Side-chain requirements of a minibinder against a bacterial NUDIX hydrolase

A surface that mixes aromatic rings, charged side chains and glycine-containing loops poses a chemical problem: a binder must cover the nonpolar parts while replacing the water it strips from the polar ones. The site studied here, on a bacterial NUDIX hydrolase, was such a surface, and the binder was a 68-residue minibinder with two helices. All structures were models, and every statement about binding rests on computation rather than experiment.

Target sequence: MSEVPPWFFRQAGVIPVRARGDDMEVALITSSGGKRWVIPKGVIDPGESARETAARETLEEAGVSGRLSPEPIGRYSYRKWGGTCEVDVFLLLVDDELATWMESGIRERRWLSPEAAARLVREPALKQLIAETRLDSV

Starting binder sequence: HLTPEEIERMFRERLRKVIRFVDRVFDDLVAAGVDEGRAQEIADELMADLYIALSAERDKQLDEAEGQ

A model of the two together, with the target as the first chain:
């Protein structure tokens, strides 16, 4: 019983990563309401590719940019708007991190070990994607 | 005078703000102790109602632009 247009249910998002010595870190952001930890993501606008949406949303929501994987590394789903949203997930090797960005007034950004990040997100498939993320996957 | 392209851009910008607002309502309901399933139903209904209102305003603006 979805009451929004069908294109709301296709989304794109990003797991941002950086090297930290011999280890890797993943960035998460808070949800719009500030209560949950999520990856940057958004609805794929008509006329945009999933990859273009992923890059734009990540810069806007998390203030990072860099080398984005050419294809999604996986997909996860979650319930919203009376239906199932499907998120194509890209990997981003971060080159640039802004101290202030478009949504920095309403979102926090946190760099975490993959294990800690996987514990904070809610969706089982997203937990697995984060846990399987490697720097050489970009 | 707004072009149809400008009207569509404004609509998408407002829609993103509405989505963020509805997400905040959901989070606040859950934090206040509302059952998560019930909070989701409330948020989904709110989103649908706001989308209808935004779409009606967008359609009105497009009709005005075409009537020139």
């Amino acid at each position: 019983m979805s009451e929004v247009p069908p294109w709301f249910f296709r989304q794109a998002g990003v797991i941002p990563v950086r090297a930290r010595g011999d280890d890797m870190e993943v960035a998460l952001i808070t949800s719009s309401g500030g209560k949950r930890w999520v990856i940057p993501k958004g609805v794929i606008d008509p006329g945009e590719s999933a990859r273009e949406t992923a890059a734009r949303e990540t810069l806007e929501e998390a203030g990072v940019s860099g080398r984005l994987s050419p294809e999604p590394i996986g997909r996860y789903s979650y319930r919203k708007w009376g239906g199932t949203c499907e998120v194509d997930v890209f990997l981003l090797l971060v080159d640039d991190e802004l101290a202030t960005w478009m949504e920095s007034g309403i979102r926090e950004r946190r760099w975490l070990s993959p294990e800690a990040a996987a514990r904070l997100v809610r969706e089982p498939a997203l937990k697995q994607l984060i846990a399987e993320t490697r720097l050489d996957s970009v | 005078h707004l072009t149809p392209e400008e009207i569509e851009r404004m609509f998408r910008e407002r829609l993103r703000k509405v989505i963020r607002f509805v997400d905040r309502v959901f989070d606040d309901l859950v934090a206040a102790g509302v059952d998560e399933g019930r909070a989701q139903e409330i948020a989904d209904e709110l989103m649908a109602d706001l989308y209808i209102a935004l779409s009606a305003e967008r359609d009105k603006q497009l009709d005005e632009a075409e009537g020139q």

Each round mutated the best binder so far, called the baseline, and was judged against it.

Round 1. The p.Arg12Leu variant was predicted to engage the target more strongly than the starting baseline. On the binder's first helix, arginine had packed against target Asp45 without a salt bridge, and leucine kept that packing. A compact nonpolar side chain probably suited a position where the charge was not paired. Leu12 was carried forward.

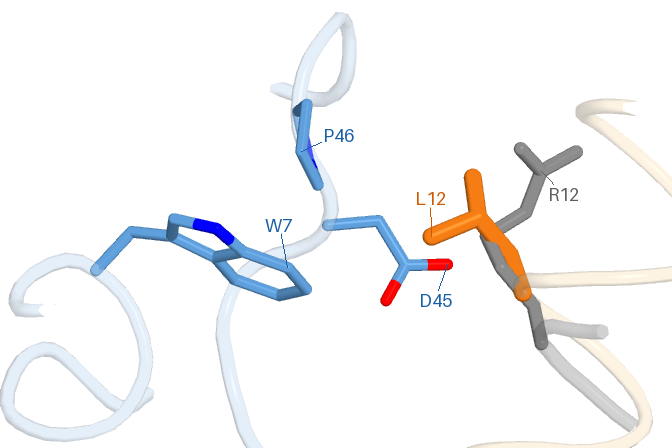
Binder p.Arg12Leu near target Trp7, Asp45 and Pro46, with the old side chain gray, the new one orange and target residues blue. Dashes in these pictures mark polar contacts in a single prediction; only those that persist from model to model count as bonds in the text.

Round 2. For p.Asp27Glu, the models suggested a probable gain in affinity. Aspartate, on helix 1, had hydrogen-bonded to target Ser31 and the Gly33 backbone and formed a salt bridge with Arg36. Glutamate gave up the bridge but kept both hydrogen bonds, added others to the Gly34 and Lys35 backbone, and packed on Lys35 as well as Gly33. The extra methylene apparently let the carboxylate reach more of the loop's amide groups. Glu27 joined the baseline.

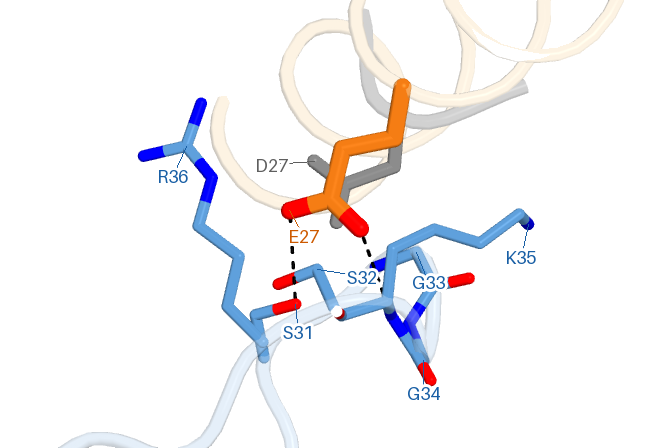
Binder p.Asp27Glu beside the target loop from Ser31 to Arg36.

Round 3. The verdict on p.Arg16Glu + p.Met47Tyr + p.Tyr51Phe was a severely impaired binder, by prediction. Arg16 had lain near the like charge of target Arg56, while on helix 2 Met47 had packed on target Phe8 and Trp81, and Tyr51 on Pro5 and Phe8. The variant could not be placed reliably, so any relief of repulsion went unseen and no single mutation could be blamed.

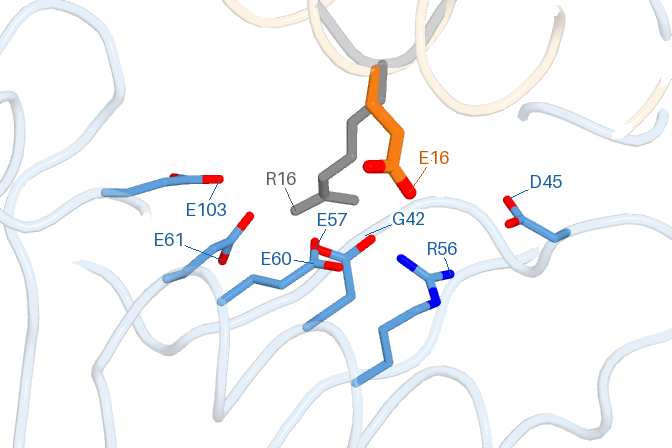
Binder p.Arg16Glu, overlaid on the baseline pose, near target Asp45, Arg56, Glu57 and Glu103.

Round 4. The affinity of p.Ala48Gly was estimated to be close to the baseline's. Alanine, on helix 2, had packed on target Glu3, whereas glycine only grazed Ser2, Glu3 and Val4. The methyl group seemed to contribute little, and the baseline was unchanged.

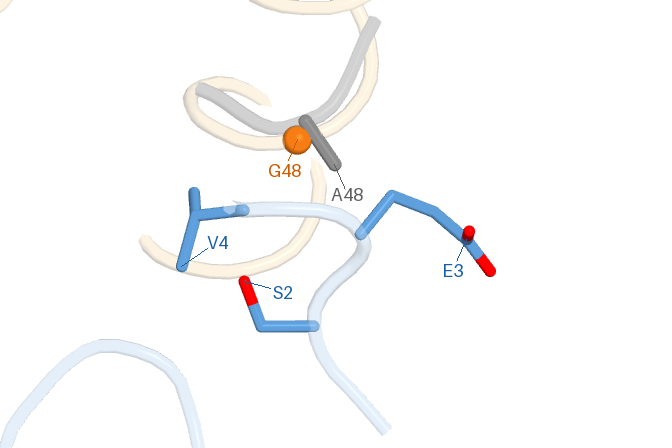
Binder p.Ala48Gly opposite target Ser2, Glu3 and Val4.

Round 5. For binding, p.Gln40Tyr was predicted to be highly detrimental. Glutamine, on helix 2, had brushed target Lys80 and Trp81; tyrosine merely brushed Arg79. Elsewhere, binder Glu27 lost its hydrogen bond to the Lys35 backbone, binder Glu36 lost its salt bridge with target Arg122, and binder Arg20 approached the like charge of target Arg107. The bulky ring may have shifted the binder enough to disturb distant contacts.

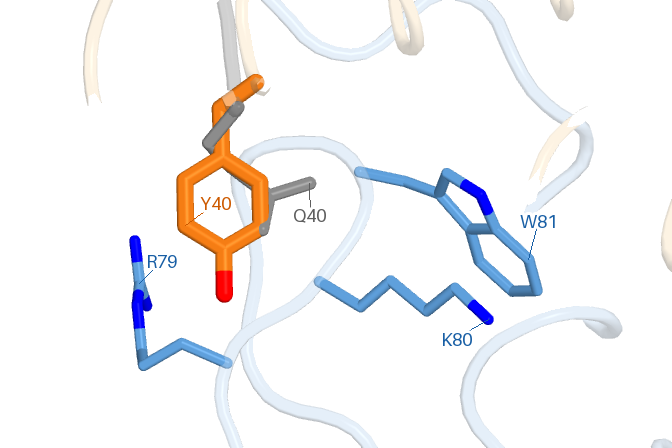
Binder p.Gln40Tyr near target Arg79, Lys80 and Trp81.

Round 6. The p.Arg20Thr + p.Glu27Gln + p.Met47Ala variant was expected to engage the target far less strongly than the baseline. The mutations removed the arginine that paired with target Glu103, neutralized the carboxylate at the glycine loop, and truncated the methionine lying on Phe8 and Trp81. No dependable pose emerged, and the three possible causes could not be separated.

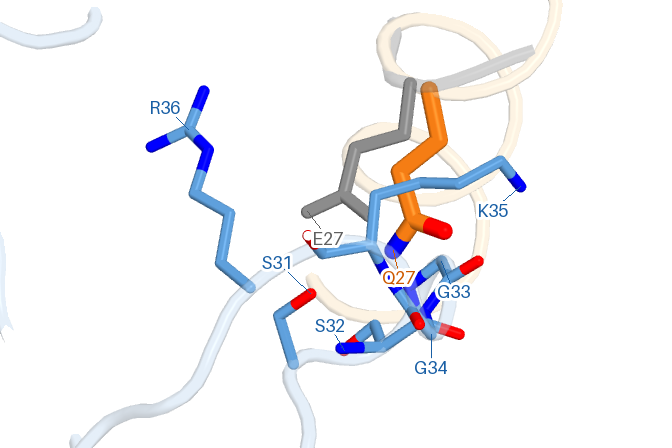
Binder p.Glu27Gln, overlaid on the baseline pose, beside target Ser31 to Arg36.

Round 7. For p.Asp23Thr, the prediction was a large loss in affinity. Aspartate, on helix 1, had formed a salt bridge with target Lys80, and the variant had no convincing bound arrangement. Threonine cannot supply that charge, and its branched side chain is less suited to a helix; the missing ion pair was the likelier explanation.

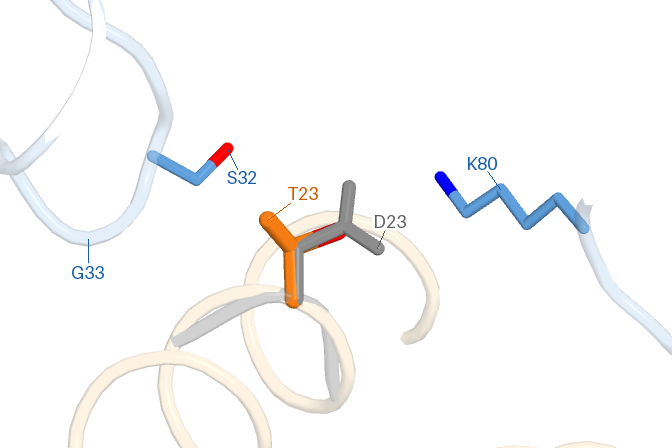
Binder p.Asp23Thr, overlaid on the baseline pose, near target Ser32, Gly33 and Lys80.

Round 8. The computed verdict on p.Glu27Thr was a greatly impaired binder. Glutamate had bonded to target Ser31 and the backbone from Gly33 to Lys35, whereas the threonine variant's position was uncertain. A short, neutral side chain presumably could not accept the same set of hydrogen bonds.

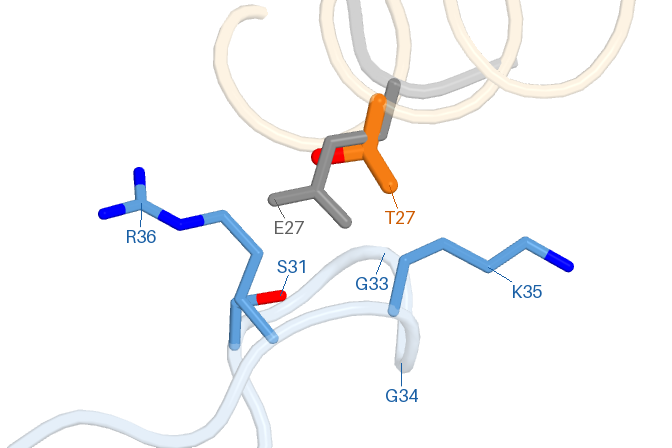
Binder p.Glu27Thr beside target Ser31, Gly33, Gly34, Lys35 and Arg36.

Round 9. The affinity of p.Ile19Tyr was estimated to be far below the baseline's. Isoleucine, on helix 1, had packed against target Trp81, and with tyrosine the complex could not be modelled with confidence. The rigid ring and its hydroxyl may have been too large or too polar for this space.

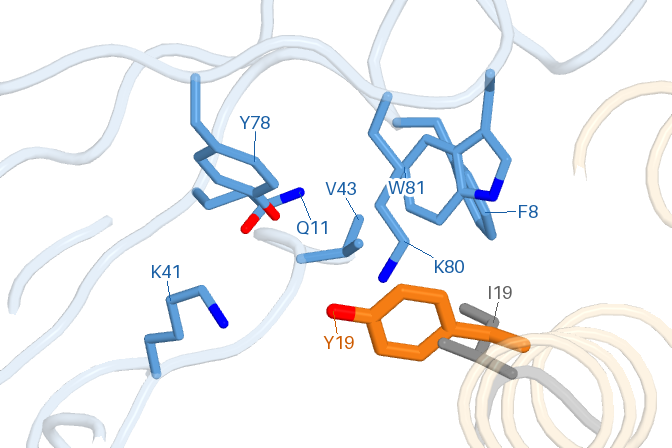
Binder p.Ile19Tyr among target Phe8, Val43, Tyr78, Lys80 and Trp81.

Round 10. For binding, p.Leu15Val + p.Lys17Glu + p.Ile52Ser was predicted to be highly beneficial. Leu15, on helix 1, had packed on target Trp7 and Phe8, while valine packed on Phe8 alone. Binder positions 17 and 52 had no persistent target contact before or after. The smaller valine might have eased the fit, or the other mutations might have acted through the binder's fold, but the contacts did not explain the gain and none was tested alone. All three entered the baseline.

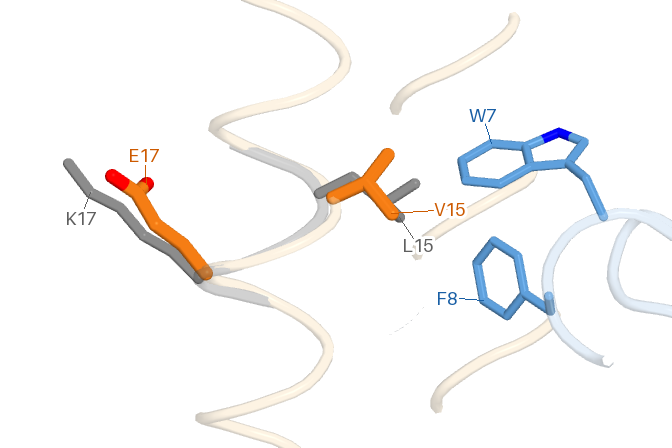
Binder p.Leu15Val and p.Lys17Glu, shown with target Trp7 and Phe8.

Round 11. The p.Ala53Arg variant was predicted to engage the target about as strongly as the baseline. Neither residue at this helix 2 position held a target contact, so the added charge probably had no partner. Ala53 was retained.

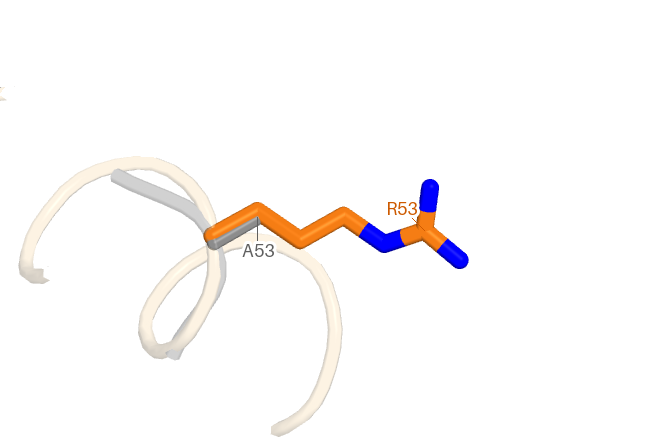
Binder p.Ala53Arg, with no target residue near enough to draw.

Round 12. For p.Glu41Ala, the models suggested no real difference in affinity. Neither side chain at this helix 2 position made lasting contact with the target, and the carboxylate appeared dispensable. The mutation was not kept.

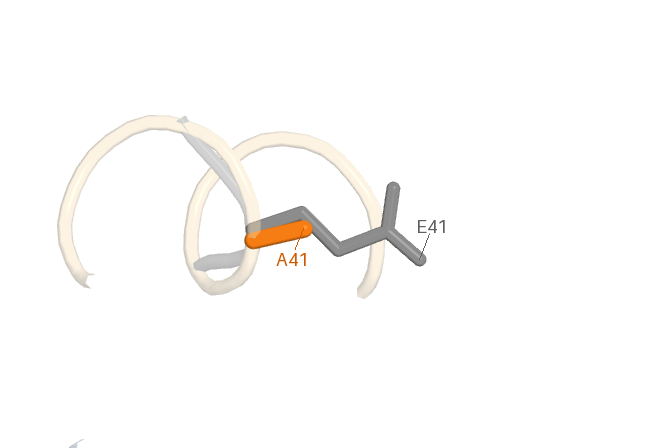
Binder p.Glu41Ala, with no target residue in drawing range.

Round 13. The predicted verdict on p.Leu12Arg was an impaired binder. In this baseline, leucine packed on both target Trp7 and Asp45; the restored arginine kept only Asp45. The reversal agreed with round 1 and suggested that nonpolar contact with the indole was part of leucine's advantage.

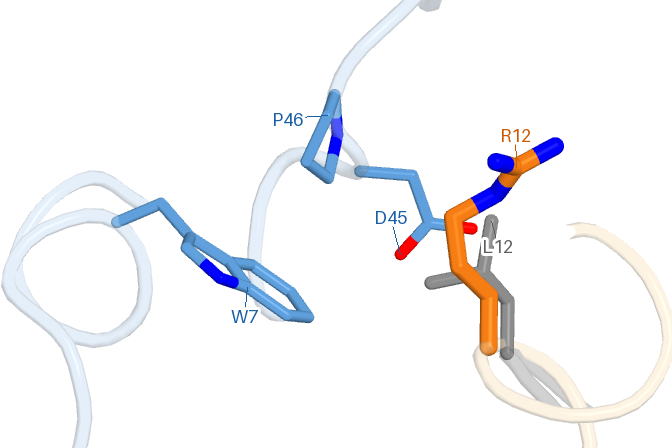
Binder p.Leu12Arg near target Trp7, Asp45 and Pro46.

Round 14. The affinity of p.Asp44Asn was estimated to be lower than the baseline's. Aspartate, on helix 2, had packed on target Trp81 and hydrogen-bonded to the backbone of Trp81 and Gly82. Asparagine kept the packing but lost the hydrogen bonds, and binder Val22 replaced Ile19 against Trp81. Since the two side chains are similar in size, the loop probably preferred a charged pair of acceptor oxygens.

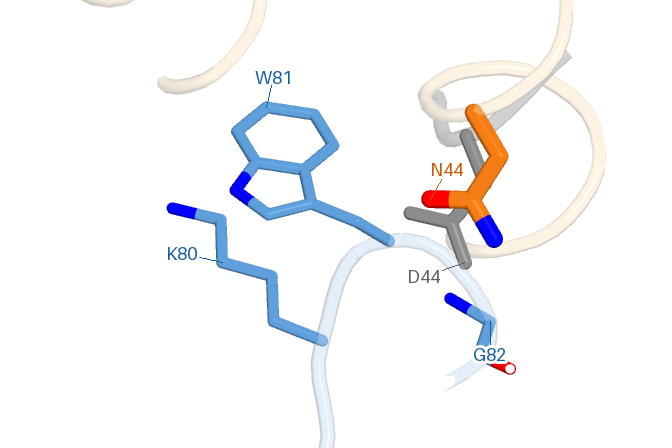
Binder p.Asp44Asn beside target Lys80, Trp81 and Gly82.

Round 15. For binding, p.Glu66Ala was computed to be neutral. This position, near the binder's C-terminus, held no target contact in either form. A salt bridge appeared between binder Asp28 and target Lys35 without evident benefit, and the baseline stood.

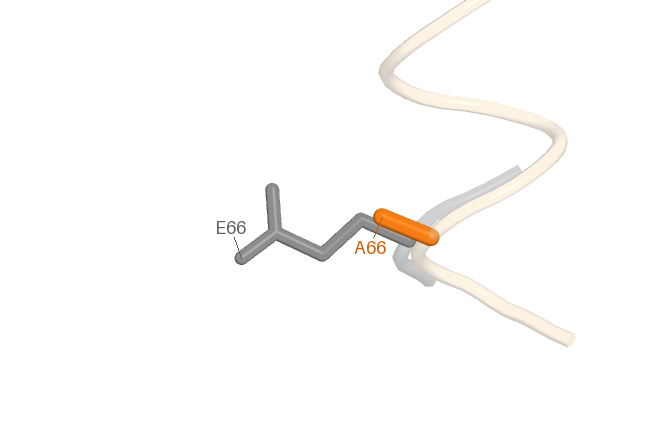
Binder p.Glu66Ala, with no target residue close enough to show.

Round 16. The p.Arg58Lys variant was expected to engage the target about as strongly as the baseline. The exchange preserved the positive charge on helix 2, and neither residue had a stable target partner. Arg58 remained.

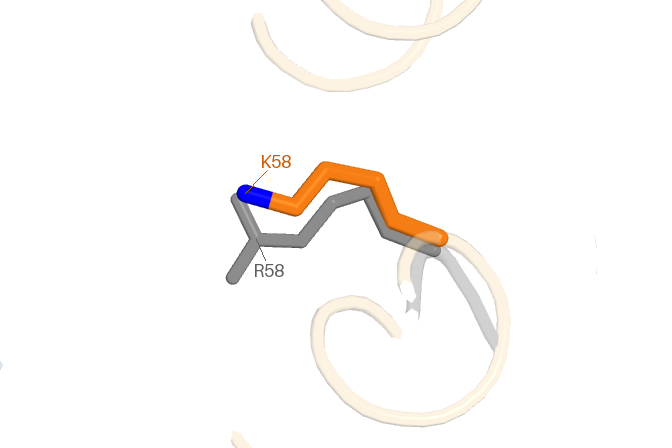
Binder p.Arg58Lys, with the target too distant to be drawn.

Round 17. For p.Ala31Asp + p.Ala48Gly + p.Glu66Ala, the prediction was little change in affinity. Ala31, on helix 1, had skimmed target Lys35, and aspartate packed against it without forming a salt bridge. Gly48 again loosened the contact with target Glu3, and position 66 stayed out of contact. The latter two mutations had each seemed neutral alone, so Asp31 probably added little. None was adopted.

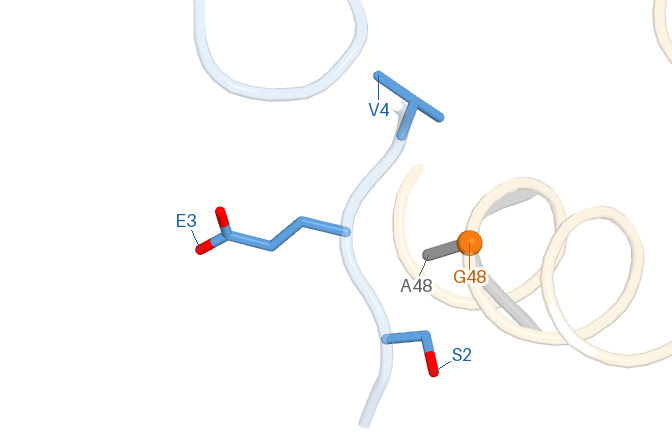
Binder p.Ala48Gly from the triple variant, opposite target Ser2, Glu3 and Val4.

Round 18. The modelled verdict on p.Leu12Ile + p.Ala48His + p.Tyr51Ile was a severely impaired binder. The original residues had packed, respectively, on target Trp7 and Asp45, on Glu3, and on Pro5 and Phe8. No trustworthy pose was found. Altered branching at 12, crowding at 48 or loss of the ring at 51 could each have contributed.

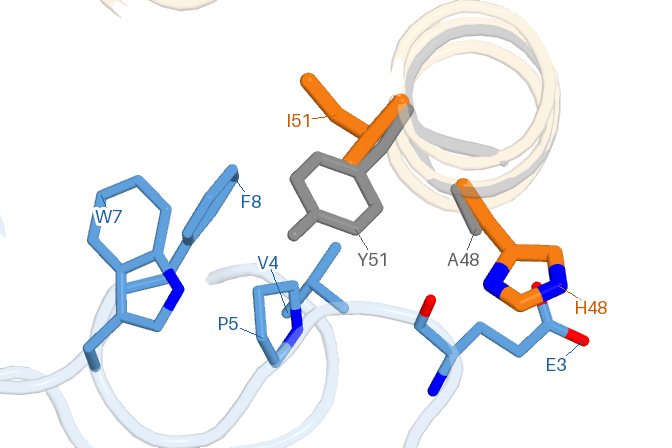
Binder p.Tyr51Ile and p.Ala48His, overlaid on the baseline pose, near target Glu3, Val4, Pro5, Trp7 and Phe8.

Round 19. The affinity of p.Arg24Asn + p.Glu27Asp + p.Tyr51Asn was estimated to be far below the baseline's. Arg24 had lightly touched target Ser32 and Gly33, Glu27 had bonded to that loop, and Tyr51 had covered Pro5 and Phe8. The variant's placement was unresolved. Asp27 had supported a bound pose in the starting design, so its shorter reach was probably not the whole cause.

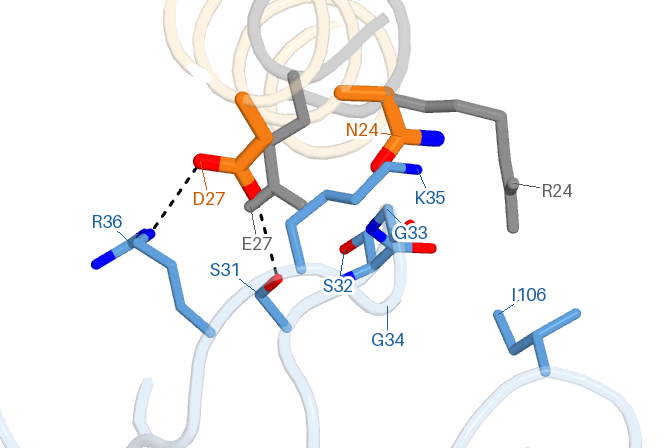
Binder p.Glu27Asp and p.Arg24Asn beside target Ser31 to Arg36 and Ile106.

The best design was the baseline established in round 10, p.Arg12Leu + p.Leu15Val + p.Lys17Glu + p.Asp27Glu + p.Ile52Ser relative to the start. It was predicted to bind far better than the starting binder, with a confidently modelled interface.

Final binder sequence: HLTPEEIERMFLERVREVIRFVDRVFEDLVAAGVDEGRAQEIADELMADLYSALSAERDKQLDEAEGQ

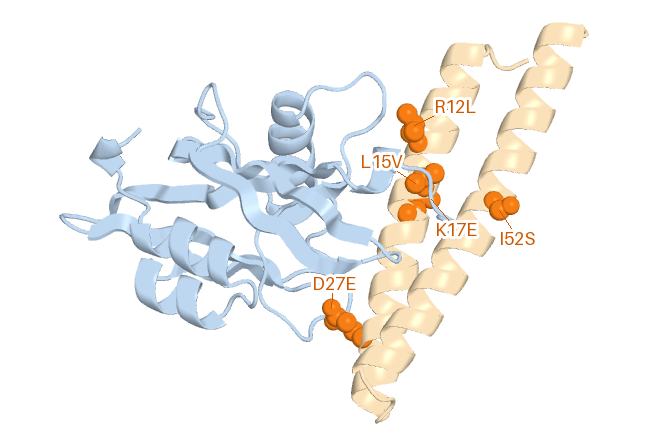
The final complex, with the target pale blue, the binder pale orange and side chains differing from the start as orange spheres.

Overall, the predictions favored three carboxylates on the binder: Glu27 for the target loop from Ser31 to Lys35, Asp23 for Lys80, and Asp44 for the backbone of Trp81 and Gly82. They also favored aliphatic side chains against the target's aromatic rings, with Leu12 on Trp7 and Ile19 on Phe8 and Trp81. Val15, on Phe8, was supported only together with Glu17 and Ser52.

Binder Met47 and Tyr51 completed the nonpolar face, while Arg16, Arg20 and Glu36 paired with target Asp45, Glu103 and Arg122. None was mutated alone, so their individual importance remained uncertain. Positions 41, 48, 53, 58 and 66 tolerated the single mutations tried. The predictions argued against neutralizing the three key carboxylates, placing arginine at position 12, or introducing a bulky tyrosine at position 19 or 40.